Designing a minibinder for a winged helix-turn-helix domain

How can a small protein cover a surface where positively charged arginines and polar hydroxyl groups lie beside nonpolar side chains? It must bury the nonpolar parts without leaving charges and hydrogen-bonding groups unpartnered. The site belongs to a winged helix-turn-helix domain-containing protein from Betaproteobacteria, and the binder has 64 residues.

Target sequence: MNRDAQLAAIMKAIPGNESVAQRARLVTALQKLGPITTLEARRHLDVLMPAARIHELRHGQGMNILTHRLLRETEAGNLHSVGVYALHPGKWRGA

Starting binder: MSLEEMIKIVENELKKVDPDTAEYLRDMFQEILEIDISDETKKKFLSKLLKMIREKRKEEERRR

The predicted pose of the binder on its target:
């Protein structure tokens, strides 16, 4: 099963617009698929501003989610920065 | 004020916040820039973010 199909399955299994649903989709994806881009969160998990949900997961549940940055070249040739969230062992600092 | 000018202001203000406590603010900043929305809407989001950054700076100065 390809990555897009796995993300779609998460969306289908955990639908809704409530923050609890958005957090559950993100946690499931981070645990099953590893690092998740902000683009994937928007396109496939219906989470517009993942930073807000990641903040809640860090401070409310102590999840040690780290942010990385990737540069992506668009079809127009411009470089765009894309965030990547990755779940690591241990607790979030300050949790 | 232009979007580009506001972006520069936000970047400069973020440099003045403790990086350990600024991670949420940085994530929000980058995500606002990523979203395919109008410049006017981005400026509204950046204005709110700038307010949050300045409040965080004030909080850090009180703790010195």
């Amino acid at each position: 099963m390809n990555r897009d199909a796995q993300l779609a399955a998460i969306m289908k299994a955990i639908p809704g617009n409530e923050s609890v649903a958005q957090r559950a989709r993100l946690v499931t994806a981070l645990q099953k698929l590893g690092p998740i881009t902000t683009l994937e969160a928007r396109r496939h998990l219906d989470v517009l501003m993942p930073a807000a949900r990641i903040h809640e997961l860090r401070h409310g549940q102590g999840m040690n989610i780290l942010t990385h940055r990737l540069l992506r070249e668009t079809e127009a040739g411009n470089l765009h920065s894309v965030g990547v969230y990755a779940l690591h062992p241990g607790k979030w600092r300050g949790a | 004020m232009s979007l580009e000018e506001m972006i520069k202001i936000v970047e400069n203000e973020l440099k003045k916040v403790d990086p350990d406590t600024a991670e949420y603010l940085r994530d929000m900043f980058q995500e606002i820039l990523e979203i395919d929305i109008s410049d006017e809407t981005k400026k509204k989001f950046l204005s709110k973010l700038l307010k949050m950054i300045r409040e965080k700076r004030k909080e850090e100065e009180r703790r010195r």

Every structure and outcome here comes from computation, not from an assay. Each trial makes swaps in the template, the best binder so far.

Trial 1. Does Glu23Thr/Glu34Asp reduce the binder's affinity for the target? Prediction: Yes, it reduces it. The binder's Glu23 pairs with target Arg58, and its Glu34 bonds to target Thr38, Arg42 and Gly83. Thr23 keeps no lasting contact and Asp34 only grazes the surface, suggesting that the shorter side chains lack reach.

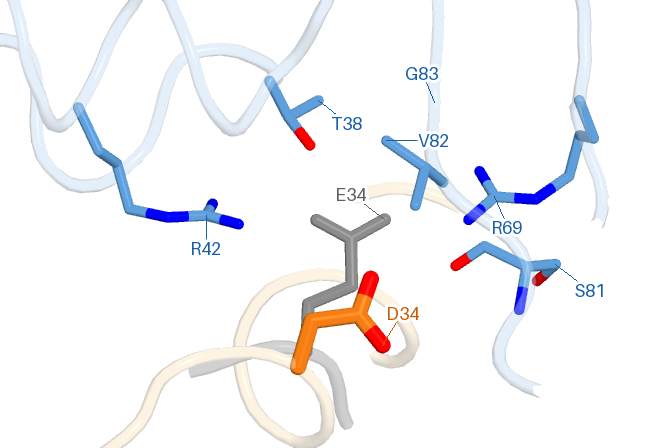
Glu34Asp near target Thr38, Arg42 and Gly83, with the old side chain gray, the new one orange and target residues blue. Dashes in these pictures mark polar contacts in a single prediction; the text counts only contacts that most of the models share.

Trial 2. Suppose Tyr24Trp/Ile53Val/Glu55Arg were introduced. What would happen to binding? Prediction: It would likely improve. The binder's Trp24 keeps tyrosine's contact with target His55 but not Ala51, and the other swaps lie outside the interface. Binder Ile32 now meets target Met49, while binder Glu23 loses its hydrogen bond to target Thr67. No single swap can be credited, and all three enter the template.

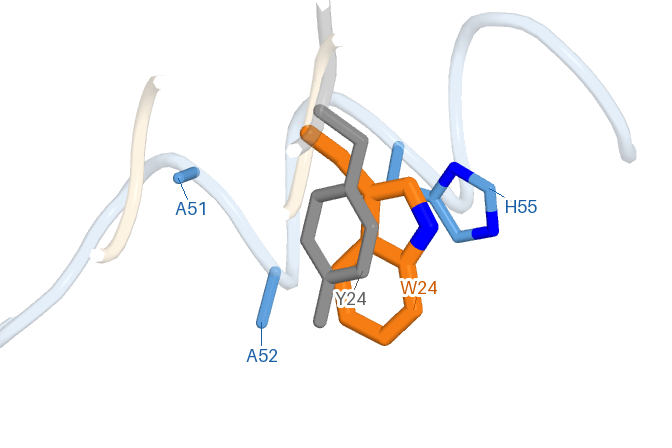
Tyr24Trp near target Ala51, Ala52 and His55.

Trial 3. Weaker or stronger: the binder with Glu31Ser/Phe45Leu? Prediction: Weaker. Binder Glu31, on the second helix, nestles among target Thr38, Met49, Pro50 and Ala51, hydrogen-bonding to Tyr85 and the Ala51 backbone. Binder Phe45, on the third helix, rests against target Met49. Neither smaller replacement holds a contact, and the binder sits differently.

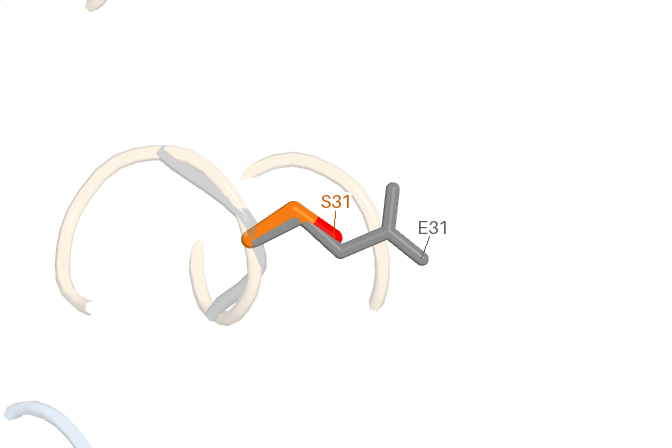
Glu31Ser, with the old binder overlaid on the new pose and no target residue near enough to draw.

Trial 4. Is Asp20Glu/Asp27Tyr/Met28Tyr/Ile35Ser tolerated without loss of affinity? Prediction: No, much affinity is lost. In the template, these positions meet the target at Arg93, at Arg58 and Thr67, at Ala51, and at Arg42 and Leu48, respectively. The variant cannot be placed reliably, so crowding by the two tyrosines is only a guess.

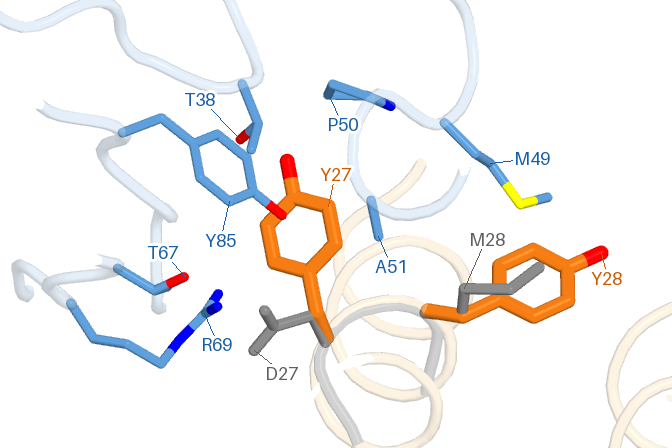
Asp27Tyr/Met28Tyr overlaid on the earlier pose, near target Met49, Ala51 and Thr67.

Trial 5. Briefly: Asp20Asn/Ile35His/Phe45Leu and binding? Prediction: Impairs it greatly. Binder position 20 lets go of target Arg93, and position 35 keeps target Arg42 but loses Leu48. Binder position 45 leaves target Met49 and merely brushes Leu48. Poorer cover of this nonpolar loop may contribute.

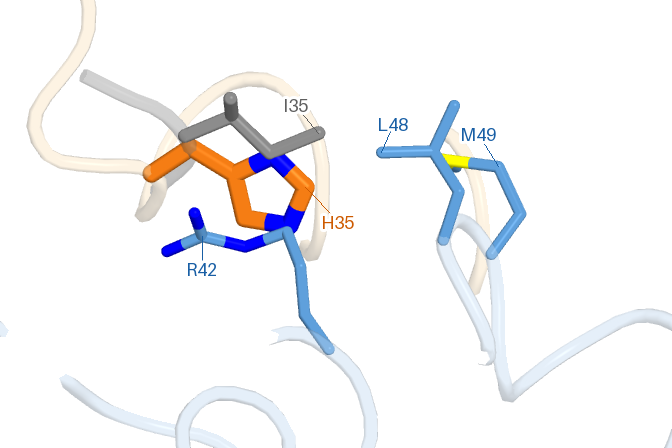
Ile35His near target Arg42, Leu48 and Met49.

Trial 6. Is the Glu23Trp/Met28Arg/Glu34Arg variant expected to keep, gain or lose binding? Prediction: Likely to lose a great deal. The template's Glu23 touches target Trp92, its Met28 touches target Ala51, and its Glu34 pairs with target Arg42. No dependable complex emerges after the swaps, perhaps because the arginine-rich site repels the added positive charges.

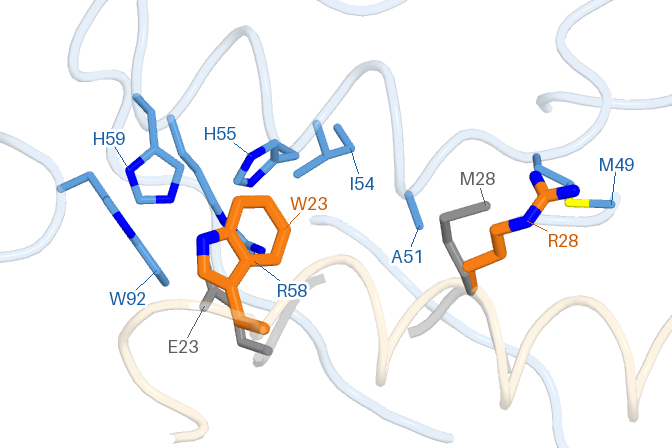
Glu23Trp/Met28Arg overlaid on the earlier pose, near target Ala51, Arg58 and Trp92.

Trial 7. Does Glu11Arg/Val17Thr/Thr21Glu/Gln30Phe reduce affinity? Prediction: No, it raises it. Of these binder positions, only 30 steadily touches the target, lying against Arg69 before and after. An aromatic ring can stack well on arginine's flat charged group, although the other swaps may also matter. All four join the template.

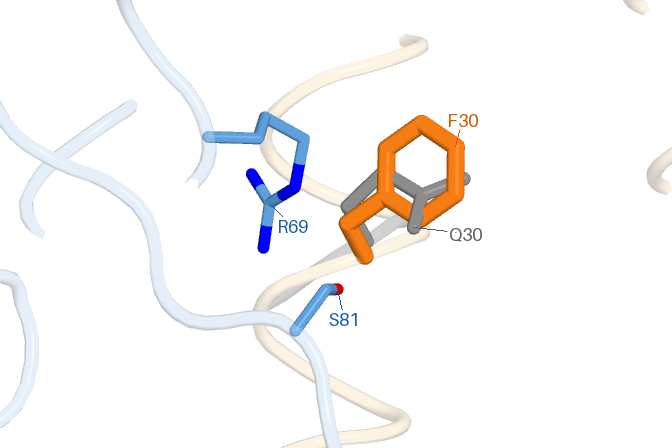
Gln30Phe near target Arg69 and Ser81.

Trial 8. Suppose the binder carried Asp20Glu/Glu23Val/Glu34Lys/Phe45Leu. What would happen to binding? Prediction: It would probably weaken sharply. The three original acids form salt bridges with target Arg93, Arg58, Arg42 and Arg69, while binder Phe45 covers target Met49. The variant's placement is uncertain, and a lysine facing two arginines is one plausible cause.

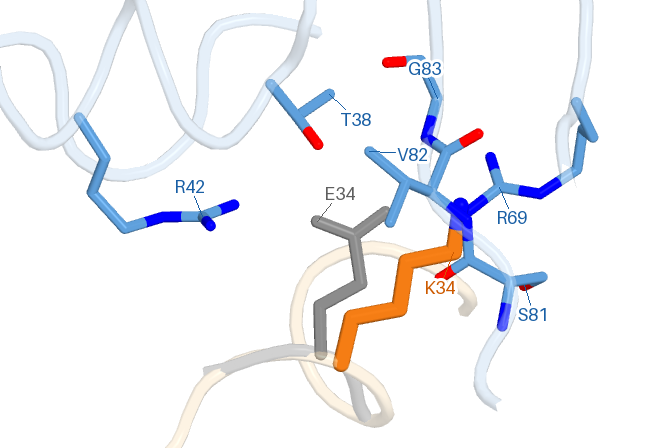
Glu34Lys overlaid on the earlier pose, near target Thr38, Arg42 and Arg69.

Trial 9. Weaker or stronger: the binder with Trp24Tyr/Met28Glu/Ile37Leu? Prediction: Much weaker. Binder Trp24 and Met28 lie against target His55 and Ala52, while binder Ile37 has no regular partner. The variant finds no convincing fit. Since the starting binder docks with Tyr24, suspicion falls more on placing a charge at the nonpolar position 28.

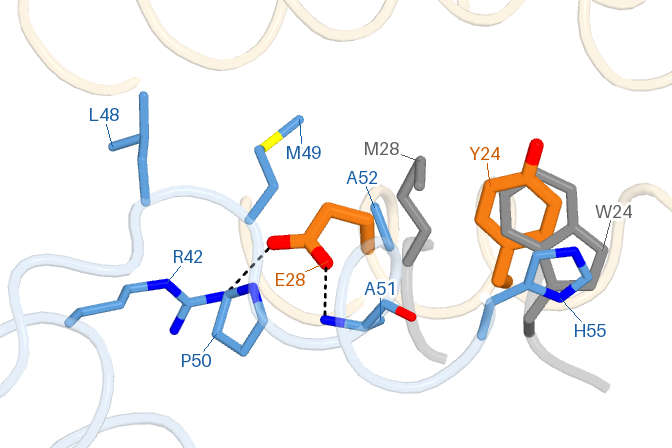
Trp24Tyr/Met28Glu near target Met49, Ala52 and His55.

Trial 10. Is Ile7Val/Lys56Gln tolerated without loss of affinity? Prediction: Yes, and affinity even improves. These positions, on the binder's first and third helices, have no lasting hold on the target before or after, so contacts do not explain the gain. The template takes both swaps.

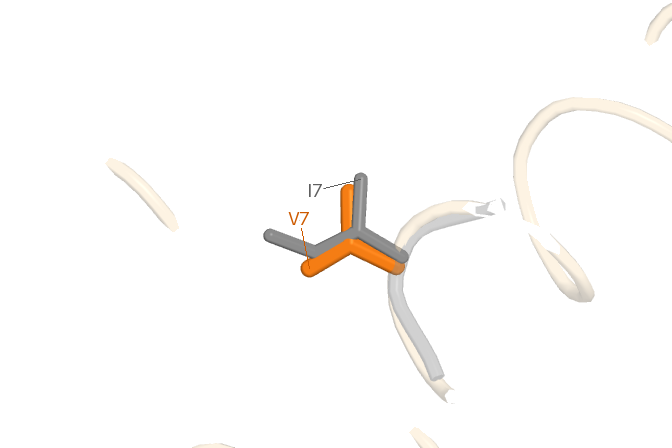
Ile7Val, with no target residue near enough to draw.

Trial 11. Briefly: Glu23Gln/Glu34Pro and binding? Prediction: Impairs it severely. The template's Glu23 now pairs with target Arg93, and its Glu34 bonds to target Thr38, Arg42 and Gly83. Both charges disappear, and no trustworthy arrangement remains. Proline may also distort the end of the binder's second helix.

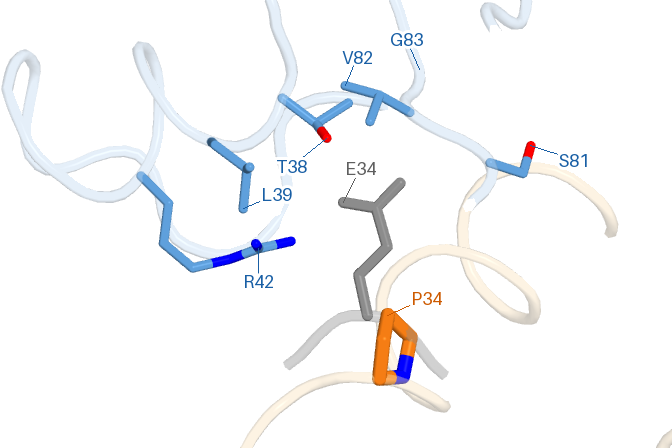
Glu34Pro near target Thr38, Arg42 and Gly83.

Trial 12. Should we expect Glu21Asn/Met28Glu/Ile35Met to keep, gain or lose binding? Prediction: Likely to lose heavily. Binder position 21 stays off the interface, and Met35 retains isoleucine's partners. Binder position 28 shifts from target Ala52 to Met49, which loses touch with binder Glu31. A carboxylate against nonpolar surface again looks costly, though it is not tested alone.

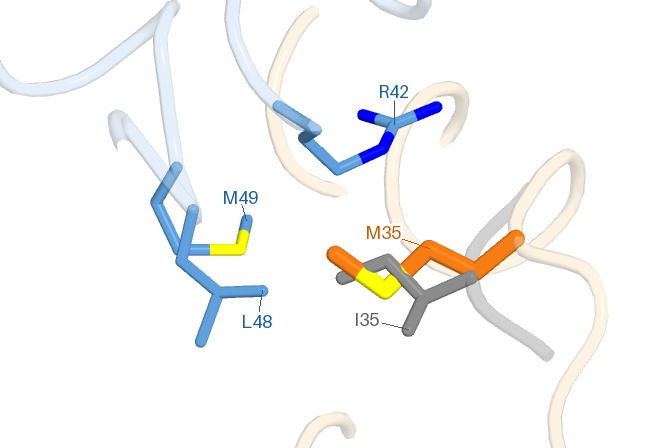
Ile35Met near target Arg42, Leu48 and Met49.

Trial 13. Does Asp27Trp/Phe30Asp/Phe45Trp reduce affinity? Prediction: Yes, by a large margin. Binder Asp27 bonds to target Thr67 and Arg69, while the two phenylalanines cover target Arg69 and Met49. How the variant would sit is unclear. Bulky tryptophans and the loss of a ring at position 30 could each hurt.

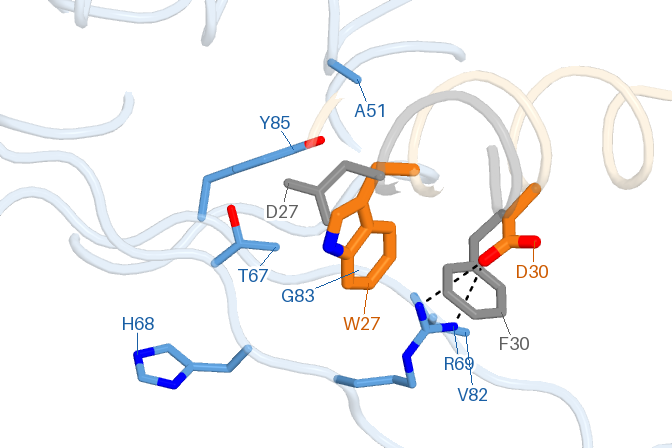
Asp27Trp/Phe30Asp near target Thr67, Arg69 and Tyr85.

Trial 14. Suppose Ile35Leu/Thr41Gly were introduced. What would happen to binding? Prediction: Probably little change at all. Binder Leu35 keeps target Arg42 and Leu48 but drops Met49, and binder position 41 has no stable partner either way. A similar nonpolar side chain seems acceptable in this loop. The template stays as it is.

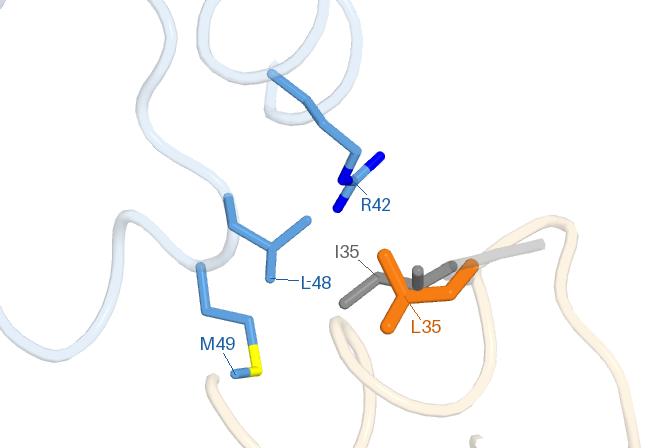
Ile35Leu near target Arg42, Leu48 and Met49.

Trial 15. Weaker or stronger: the binder with Phe30Tyr/Glu31Asn? Prediction: Far weaker. Binder Tyr30 still lies on target Arg69. Binder Asn31 keeps the bond to target Ala51 and adds a backbone hydrogen bond with Arg42, but loses Thr38 and Tyr85. Binder Asp27 shifts from target Thr67 to Tyr85 and Ala51, suggesting that glutamate's length helps keep the helix aligned.

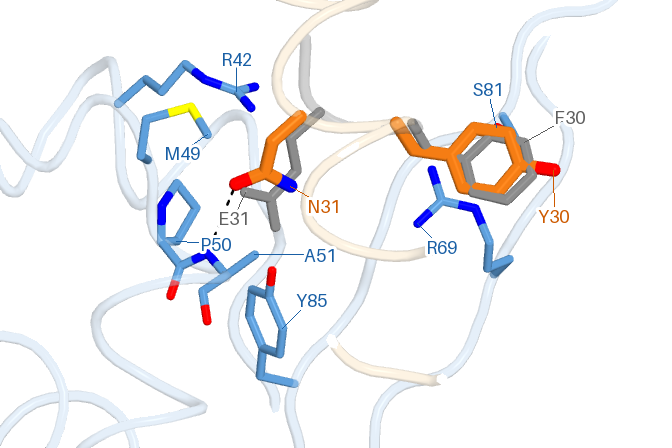
Phe30Tyr/Glu31Asn near target Ala51, Arg69 and Tyr85.

Trial 16. Is Arg26Asn/Asp27Tyr/Phe30Met/Glu31Asp tolerated without loss of affinity? Prediction: No, affinity falls steeply. Binder Asp31 gains a salt bridge to target Arg42 but loses Thr38 and Tyr85, so charge alone seems insufficient. Binder Tyr27 touches target Thr67 and Arg69 without aspartate's polar bonds. The binder's Met30 keeps the contact with target Arg69, and its position 26 remains uninvolved.

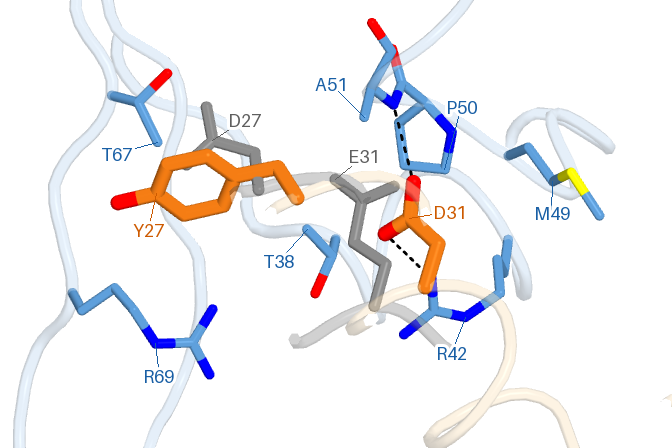
Asp27Tyr/Glu31Asp near target Arg42, Ala51, Thr67 and Arg69.

Trial 17. Briefly: Asp20Phe/Asp27Asn/Ser47Ala and binding? Prediction: Improves it. Binder position 20 trades a salt bridge with target Arg93 for packing against Trp92 and Gly94. Binder Asn27 keeps the hydrogen bond to target Thr67 but not the Arg69 salt bridge, and binder position 47 stays clear. The new aromatic contact may outweigh the lost charge pairs. All three swaps enter the template.

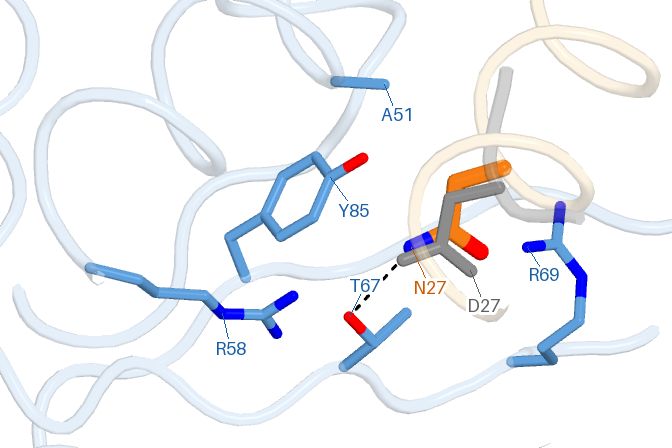
Asp27Asn near target Arg58, Thr67 and Arg69.

Trial 18. Is the Glu23Gln/Phe30Gln/Glu34Asn variant expected to keep, gain or lose binding? Prediction: Likely to lose much of it. The template's two glutamates pair with target Arg58 and Arg42, and its Phe30 covers target Arg69. With neutral amides in their place, no reliable complex appears, plausibly because amides supply neither salt bridges nor an aromatic face.

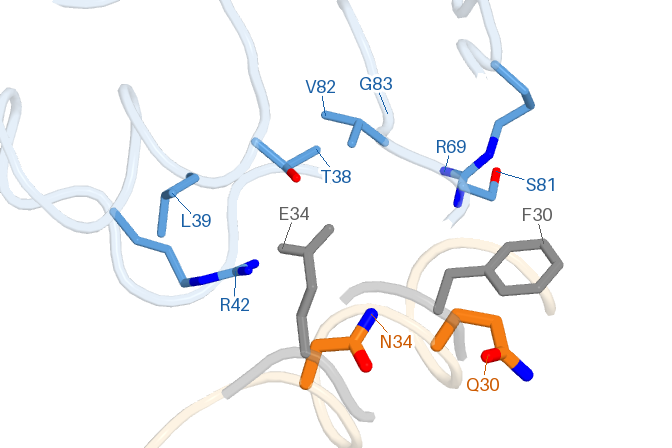
Phe30Gln/Glu34Asn near target Thr38, Arg42 and Arg69.

The best design overall is the template from trial 17, which carries the swaps of trials 2, 7, 10 and 17 and is predicted to bind far better than the start.

Final binder: MSLEEMVKIVRNELKKTDPFEAEWLRNMFFEILEIDISDETKKKFLAKLLKMVRRQRKEEERRR

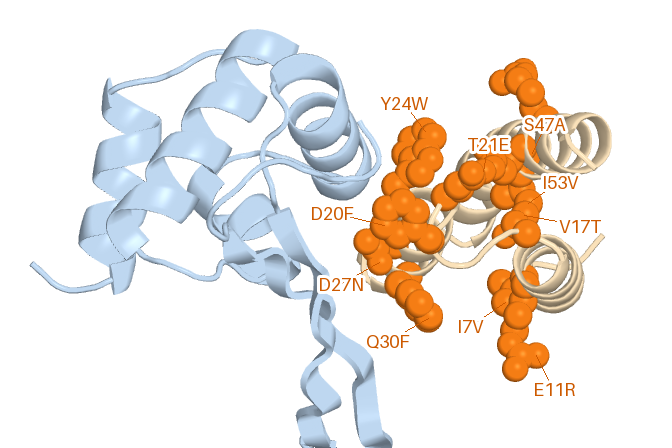
The final complex, with the target pale blue, the binder pale orange and side chains that differ from the start as orange spheres.

What does this target want from a binder? The predictions favor an interface built on the binder's second helix, with Glu31 reaching target Tyr85 and the Ala51 backbone. They also favor binder Glu23 and Glu34 facing target Arg58 and Arg42, although these two always change together, so their shares are unknown. Binder position 27 suits a small hydrogen-bonding side chain, Asn or Asp, beside target Thr67.

Around this polar core, the favored design sets aromatic rings at binder positions 20, 24 and 30 against target Trp92, His55 and Arg69. The binder's nonpolar Met28, Ile32, Ile35 and Phe45 together cover target Leu48, Met49 and Ala52, with leucine apparently acceptable at 35.

Because every trial combines swaps, the cautions are inferences. The predictions disfavor shortening, neutralizing or reversing the charge of the three glutamates, and placing large rings at binder position 27, charges at 28 or polar side chains at 35.